# Fitting a helical minibinder to ribosomal protein uS15

How does a small protein grip a surface where hydrophobic side chains lie among lysines, arginines and histidines? It has to cover the nonpolar patches without stripping water from polar groups that then find no partner. That is the problem posed by this site on small ribosomal subunit protein uS15, from Leptospira interrogans serogroup Icterohaemorrhagiae serovar copenhageni.

The target sequence is: MIATEQKKQIISNFARKAGDTGSTEVQIALIDARIKELNEHFKTHKKDFHSKTGLLRLVGKRKKLLDYLKRTELERYKKLIETLGLRK

The starting binder, with 65 residues and two helices facing the target, is: SGGARADRAFVRRAVHEVLRDIARYRASFRARMGNEETRESLRRYIRILNDFEQDQRDLLELLAQ

The predicted pose of the binder on its target:
């Protein structure tokens, strides 16, 4: 569960770019936080297949948004990947 | 180059897609609350989905500016 202050910090951190709302980054970061939360739950409830289905759909949505950012704003993509620890 | 206006449109569509997914999973979990073995896990997932829904609605409000 993301604390209200943590959520506000995510929105503030990514929405404050000059000349840019950062809205793609905010959505990716929010999805990423939920993926991490579900992953932690899944580690302790490995037989919960319904949680896993939801996780796979979120992973797909995050990938779509990341691909969009990489295609359109490479430097924003690089910074976001580092910030979220999604290096590959 | 996607400008701020293009980003908003793309992200707004993604938010609505995520909201639809949230509603679908929440309904599915509620329909299965009769199973004692998974009931508590389903309650936790519903709480996570409710928080995530609020995140999405907060972002929609930001995008409406």
């Amino acid at each position: 569960m993301i604390a209200t202050e943590q959520k506000k910090q995510i929105i503030s951190n990514f929405a404050r770019k000059a000349g840019d709302t950062g809205s793609t980054e905010v959505q990716i970061a929010l999805i990423d936080a939920r993926i991490k939360e579900l992953n932690e739950h899944f580690k302790t409830h490995k037989k919960d297949f319904h949680s896993k289905t939801g996780l796979l759909r979120l992973v797909g949505k995050r990938k779509k948004l990341l691909d969009y950012l990489k295609r359109t704003e490479l430097e924003r993509y690089k910074k976001l990947i580092e910030t979220l620890g999604l290096r590959k | 180059s996607g400008g701020a206006r293009a980003d908003r449109a793309f992200v707004r569509r993604a938010v609505h897609e995520v909201l639809r997914d949230i509603a679908r999973y929440r309904a599915s979990f509620r329909a299965r609350m009769g199973n004692e073995e998974t009931r508590e896990s389903l309650r936790r997932y519903i709480r996570i989905l409710n928080d995530f829904e609020q995140d999405q609605r907060d972002l929609l409000e930001l995008l409406a500016q």

All structures and binding effects described here come from computation, and only experiments could confirm them. Each step makes one mutation in the binder and compares the result with the baseline, the best design up to that point.

## The start of helix 1

Step 1 changes alanine 6 to tyrosine and gives a poorer predicted binder. The alanine only grazes target Tyr68, and the variant cannot be placed reliably on the target. There may be too little room for a ring here, and alanine stays.

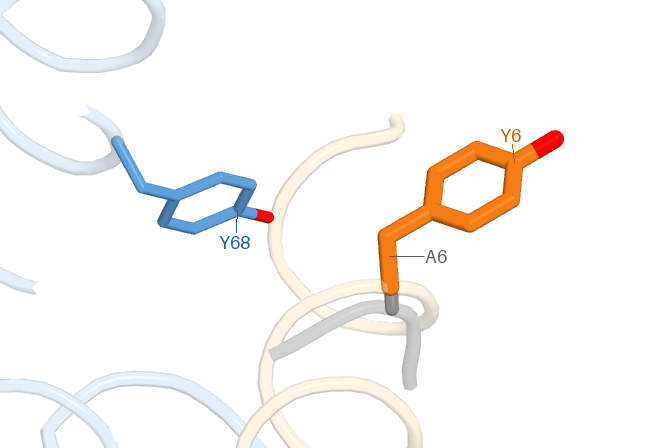
Alanine 6 to tyrosine beside target Tyr68, with the old side chain gray, the new one orange and the target blue. Here and below, any dashes link polar atoms that lie close in one sampled model; the text goes by what most predictions agree on, which may be fewer bonds.

Step 2, aspartate 7 to glutamate, yields a better predicted binder and a new baseline. Both acids form a salt bridge with target Arg76, but glutamate trades contacts with target Tyr68 for hydrogen bonds to the side chain and backbone of target Thr24. Its extra reach seems to outweigh the nearby negative charge of target Glu25. Binder Arg8 and Leu62 also settle against target Gly19 and Ala18, respectively.

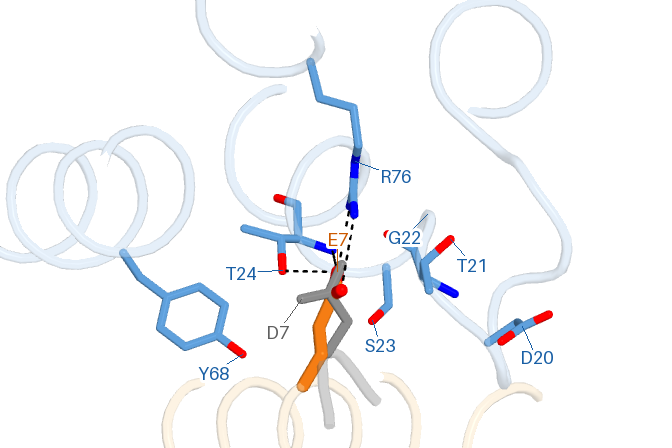
Aspartate 7 to glutamate, with target Thr24, Tyr68 and Arg76.

## Nonpolar side chains on both helices

Step 3 turns phenylalanine 52 to leucine in helix 2, and predicted binding is about the same. Leucine keeps the ring's contacts with target Ile31, Arg34 and Leu58, though not Leu30. This patch apparently does not require an aromatic partner, but with no clear gain the baseline keeps phenylalanine.

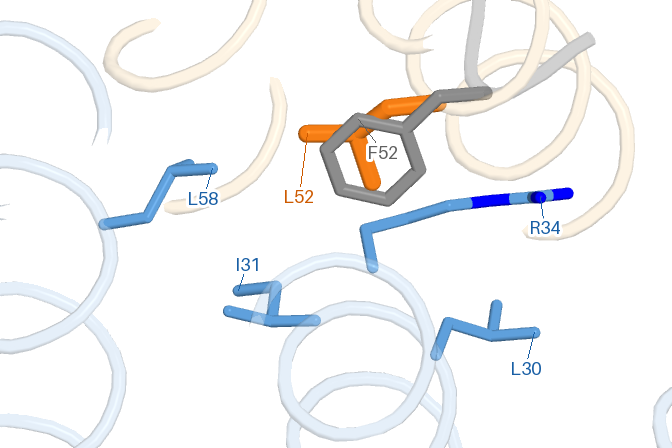
Phenylalanine 52 to leucine, among target Leu30, Ile31, Arg34 and Leu58.

With valine 11 to leucine, step 4 produces a far poorer predicted binder. The valine, in helix 1, rests against target Ser23 and Thr24, whereas the leucine variant has no dependable bound arrangement. A snug site that suits a short, branched side chain would explain this, and valine is retained.

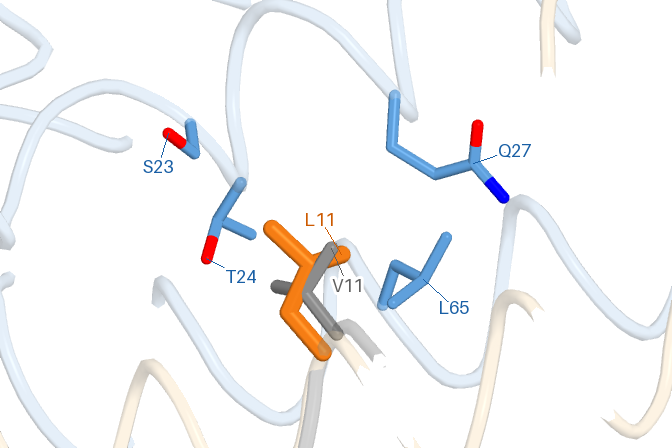
Valine 11 to leucine, near target Ser23, Thr24, Gln27 and Leu65.

Step 5 takes leucine 63 to phenylalanine, near the end of helix 2. This is a poorer predicted binder and is dropped. Leucine brushes target Ala18 and Ser23, while the ring leans more fully on Ser23. However, binder Arg8 and Leu62 lose their packing against target Gly19 and Ala18, so the added bulk may unsettle its neighbors.

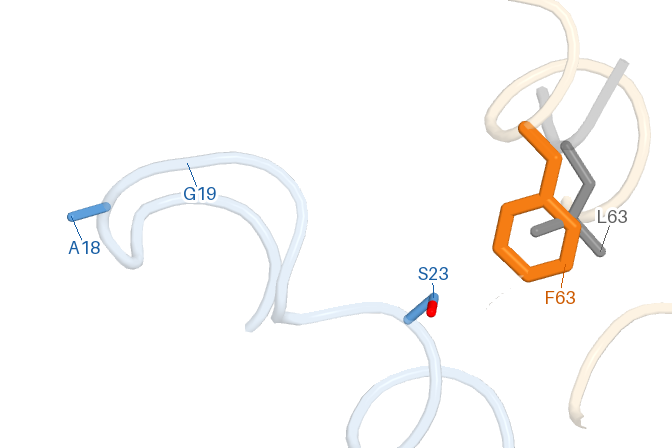
Leucine 63 to phenylalanine, with target Ala18, Gly19 and Ser23.

## Acidic and aromatic positions

In step 6, aspartate 55 to leucine makes a far poorer predicted binder. The aspartate, in helix 2, forms salt bridges with target Lys7 and Arg34 and lies against target Leu30. Leucine has a similar branched shape but no charge to pair with those bases. The modelled binder shifts to a different placement, where the leucine meets target Thr53, and the mutation is discarded.

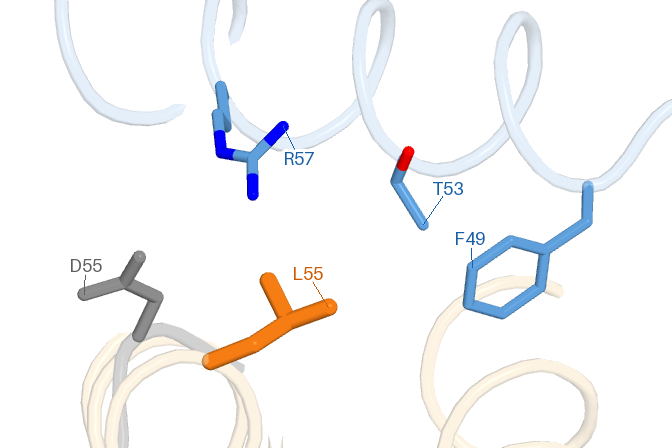
Aspartate 55 to leucine, with the old binder laid onto the new pose near target Phe49, Thr53 and Arg57.

Step 7, aspartate 55 to phenylalanine, also gives a much poorer predicted binder than the baseline. An aromatic ring can in principle attract a cation such as target Lys7 or Arg34, but no convincing complex emerges. The ring appears to be no substitute for the two salt bridges.

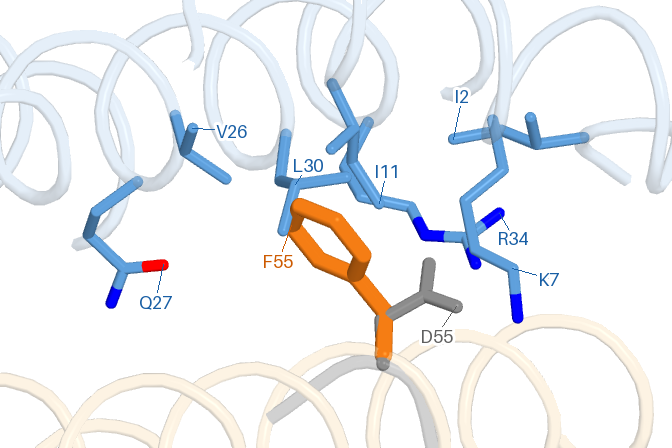
Aspartate 55 to phenylalanine, laid onto the earlier pose beside target Lys7, Leu30 and Arg34.

Step 8 mutates glutamate 7 to tryptophan, and the result is a far poorer predicted binder. The bulky, neutral indole cannot reproduce the acid's pairing with target Arg76 and is ill suited to replace its hydrogen bonds to target Thr24. With the variant's placement uncertain, lost bonds and crowding cannot be told apart. Glutamate stays.

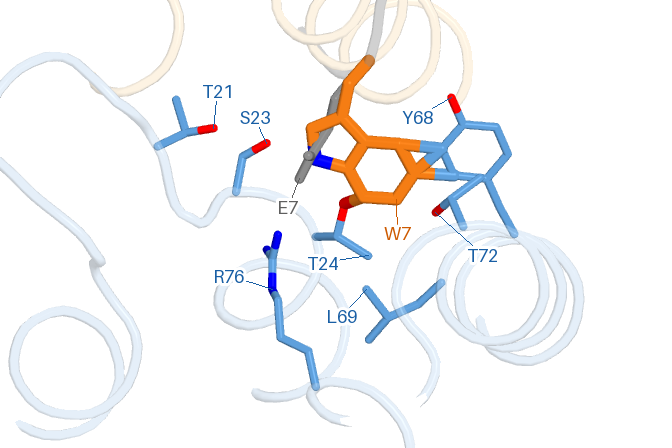
Glutamate 7 to tryptophan, with target Thr24, Tyr68 and Arg76.

Phenylalanine 10 to tryptophan, in step 9, leaves a far poorer predicted binder. From helix 1, the phenyl ring lies against target Leu65 and Tyr68, but with tryptophan no trustworthy fit is found. Both side chains are aromatic, so size or shape is the likely problem, and the baseline is unchanged.

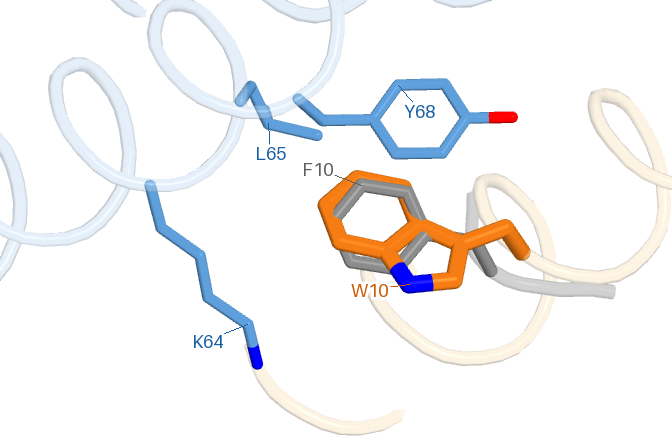
Phenylalanine 10 to tryptophan, beside target Lys64, Leu65 and Tyr68.

Step 10 changes phenylalanine 29 to tyrosine, late in helix 1, with little effect on predicted binding. Phenylalanine sits against target His50, while tyrosine only skims His50 and its neighbor Ser51. Elsewhere, binder Leu59 gains contact with target Leu30. The added hydroxyl seems to find no useful partner and is not carried forward.

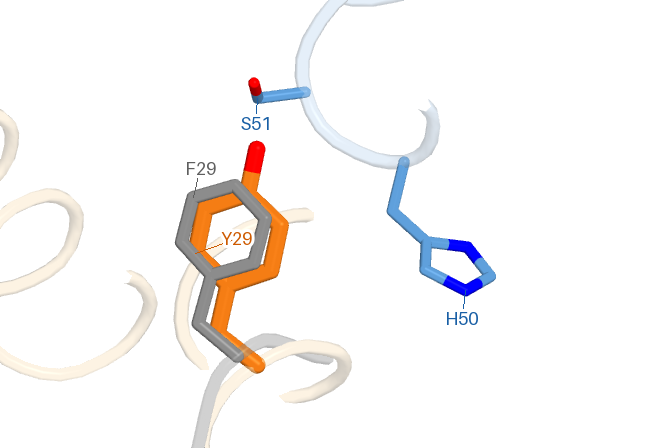
Phenylalanine 29 to tyrosine, with target His50 and Ser51.

Step 11 converts aspartate 55 to arginine, creating a far poorer predicted binder with no reliable placement. In the baseline arrangement, this would put a positive charge beside target Lys7 and Arg34. Aliphatic, aromatic and basic replacements all fare badly, which points to the negative charge as the feature that matters. Aspartate remains.

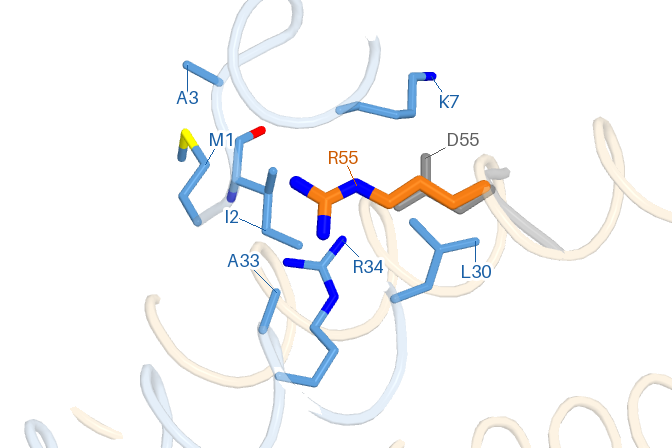
Aspartate 55 to arginine, laid onto the earlier pose near target Lys7, Leu30 and Arg34.

## Side chains that form hydrogen bonds

In step 12, glutamate 7 to histidine gives a poorer predicted binder. Histidine touches target Asp20, Tyr68 and Thr72 and forms a hydrogen bond to that tyrosine. It gives up the links to target Thr24 and Arg76, and binder Arg8 and Leu62 lose packing too. The position seems to favor an acid, ideally one long enough to reach the threonine, so glutamate is kept.

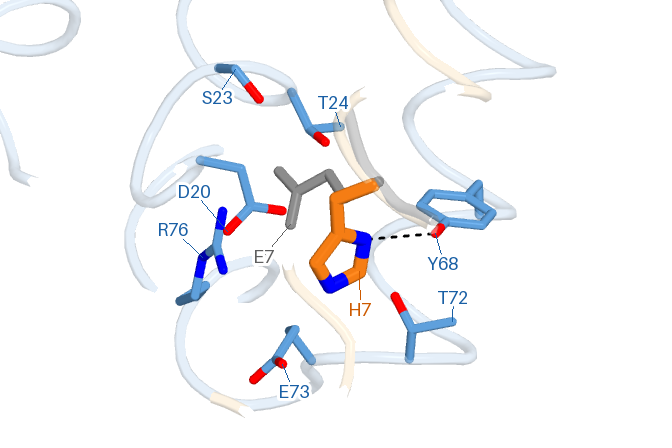
Glutamate 7 to histidine, among target Asp20, Thr24, Tyr68, Thr72 and Arg76.

Step 13, arginine 8 to isoleucine, results in a poorer predicted binder and is set aside. Arginine reaches from helix 1 to target Gly19, lying against it and donating a hydrogen bond to its backbone. Isoleucine scarcely gets there and has no side-chain donor, which probably accounts for the loss.

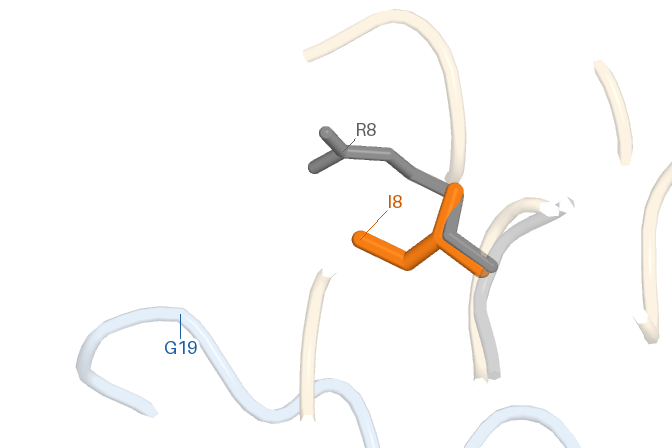
Arginine 8 to isoleucine, next to target Gly19.

Step 14 trims glutamine 56 to alanine, and the variant is a far poorer predicted binder. The glutamine, in helix 2, forms a hydrogen bond with target Gln27, which a methyl group cannot do. Without it the complex is no longer modelled with confidence, suggesting that this pair of amides helps to position the helix. The baseline keeps glutamine.

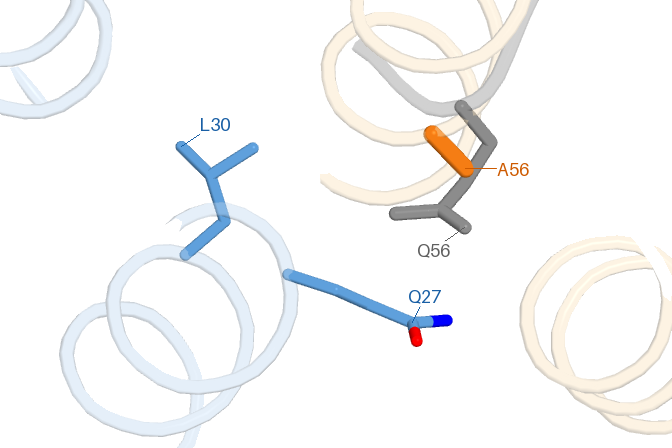
Glutamine 56 to alanine, with target Gln27 and Leu30.

## The central stretches of the two helices

Step 15 changes alanine 14 to valine in helix 1, giving a better predicted binder that becomes the baseline. Alanine makes only glancing contact with target Gln27 and Leu65, while valine nestles against that leucine, and binder Val11 gains contact with target Gln27. Filling this small gap apparently outweighs several lost contacts, including a salt bridge from binder Asp21 to target Lys61.

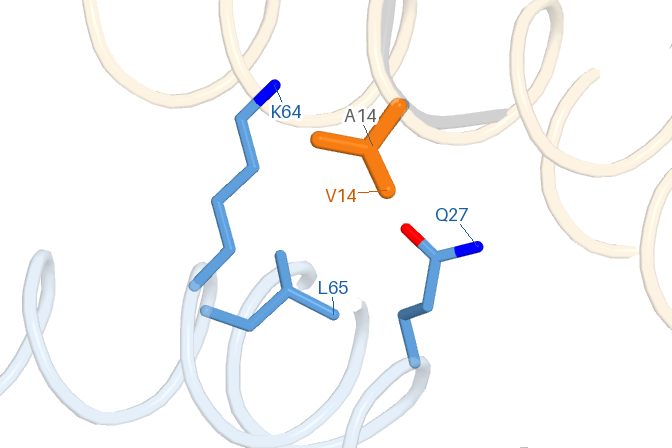
Alanine 14 to valine, near target Gln27, Lys64 and Leu65.

Tyrosine 45 to threonine, in step 16, makes a better predicted binder and is carried forward. The tyrosine, in helix 2, lies against target Leu38, Phe42 and Ser51 and forms a hydrogen bond to the backbone of target Leu55. Threonine keeps the Phe42 contact and bonds to target His41 instead.

Helix 1 adjusts as well: binder Asp21 switches its salt bridge from target Arg57 to Lys61, while binder Glu17 goes from pairing with that lysine to packing against it. The smaller side chain may let both helices seat more comfortably, though no single contact clearly explains the gain.

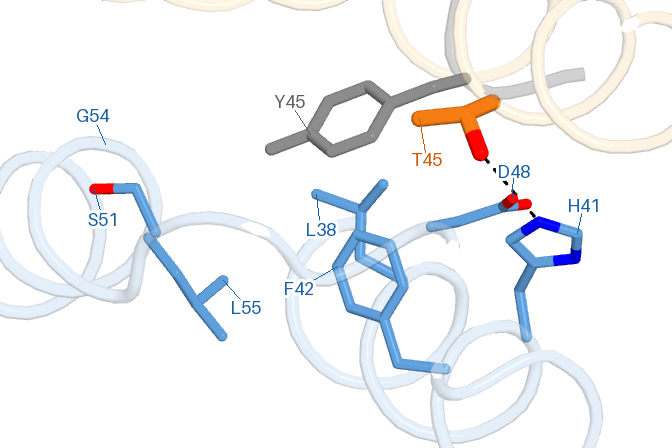
Tyrosine 45 to threonine, among target Leu38, His41, Phe42, Ser51 and Leu55.

Step 17 switches leucine 42 to isoleucine in helix 2, and predicted binding holds roughly level. Contact with target Asp48 becomes marginal, while binder Ser41 gains a hydrogen bond to target His41. These small changes may offset each other, and leucine stays.

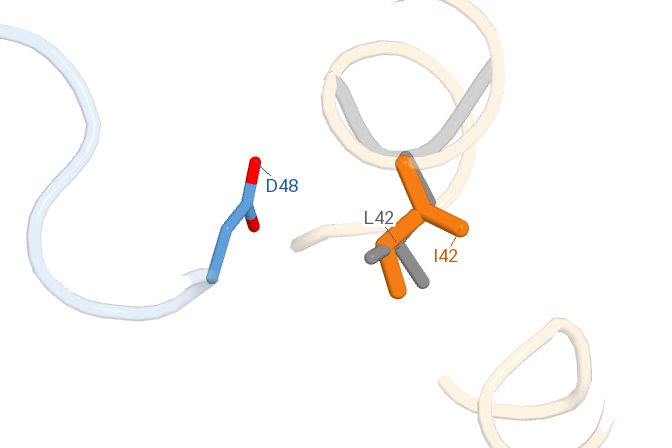
Leucine 42 to isoleucine, beside target Asp48.

With valine 15 to alanine, step 18 gives a comparable predicted binder. Either side chain on this turn of helix 1 only just reaches target Gln27, so there seems little to lose by shortening it. Binder Val11 adds a backbone hydrogen bond to that glutamine and binder Val14 meets target Lys61, without a clear benefit. Valine is retained.

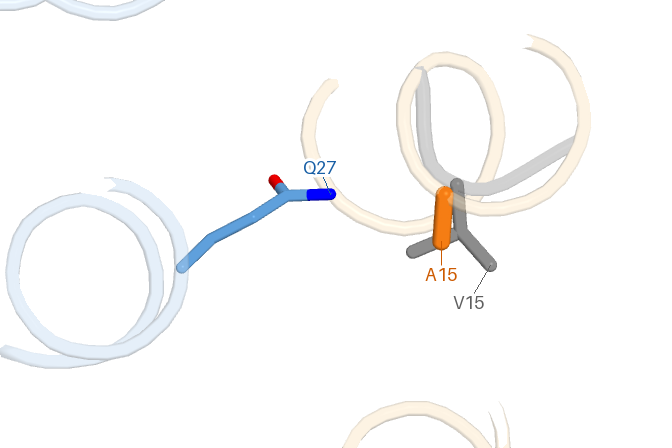
Valine 15 to alanine, with target Gln27.

Step 19, phenylalanine 52 to methionine, leaves predicted binding essentially unchanged. The flexible chain covers target Ile31, Arg34 and Leu58 as the ring does, although binder Ile48 loses contact with target His41. As with leucine, a sizeable nonpolar side chain seems to suffice, and phenylalanine stays in the baseline.

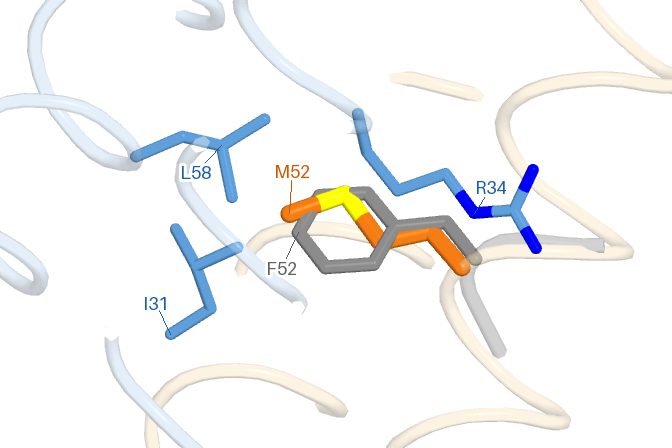
Phenylalanine 52 to methionine, among target Ile31, Arg34 and Leu58.

## The whole interface

The best design combines aspartate 7 to glutamate, alanine 14 to valine and tyrosine 45 to threonine. It is a far better predicted binder than the start, and its interface is modelled with confidence.

Its sequence is: SGGARAERAFVRRVVHEVLRDIARYRASFRARMGNEETRESLRRTIRILNDFEQDQRDLLELLAQ

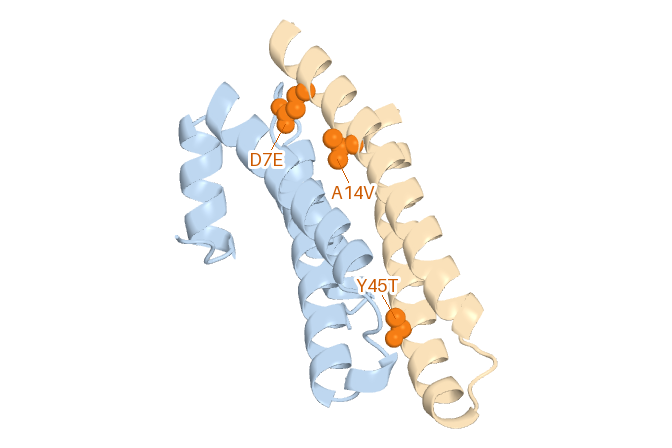
The final complex, with the target pale blue, the binder pale orange and the side chains that differ from the start as orange spheres.

The predictions favor a binder with an acidic anchor on each helix: glutamate at position 7 for target Thr24 and Arg76, and aspartate at 55 for target Lys7 and Arg34. They also favor glutamine at 56 as a partner for target Gln27, and arginine over isoleucine at 8.

Nonpolar packing appears to depend on matching size. The preferred set is phenylalanine at binder position 10 and valine at 14 against target Leu65, with valine at 11 against target Ser23 and Thr24. At binder position 45, the small, polar threonine is favored over tyrosine. Position 52 accepts phenylalanine, leucine or methionine, and positions 15, 29 and 42 tolerate the conservative changes tried.

The mutations to avoid are those that remove either acidic anchor, take away the hydrogen-bonding side chains at binder positions 8 and 56, or add bulk at 6, 10, 11 or 63.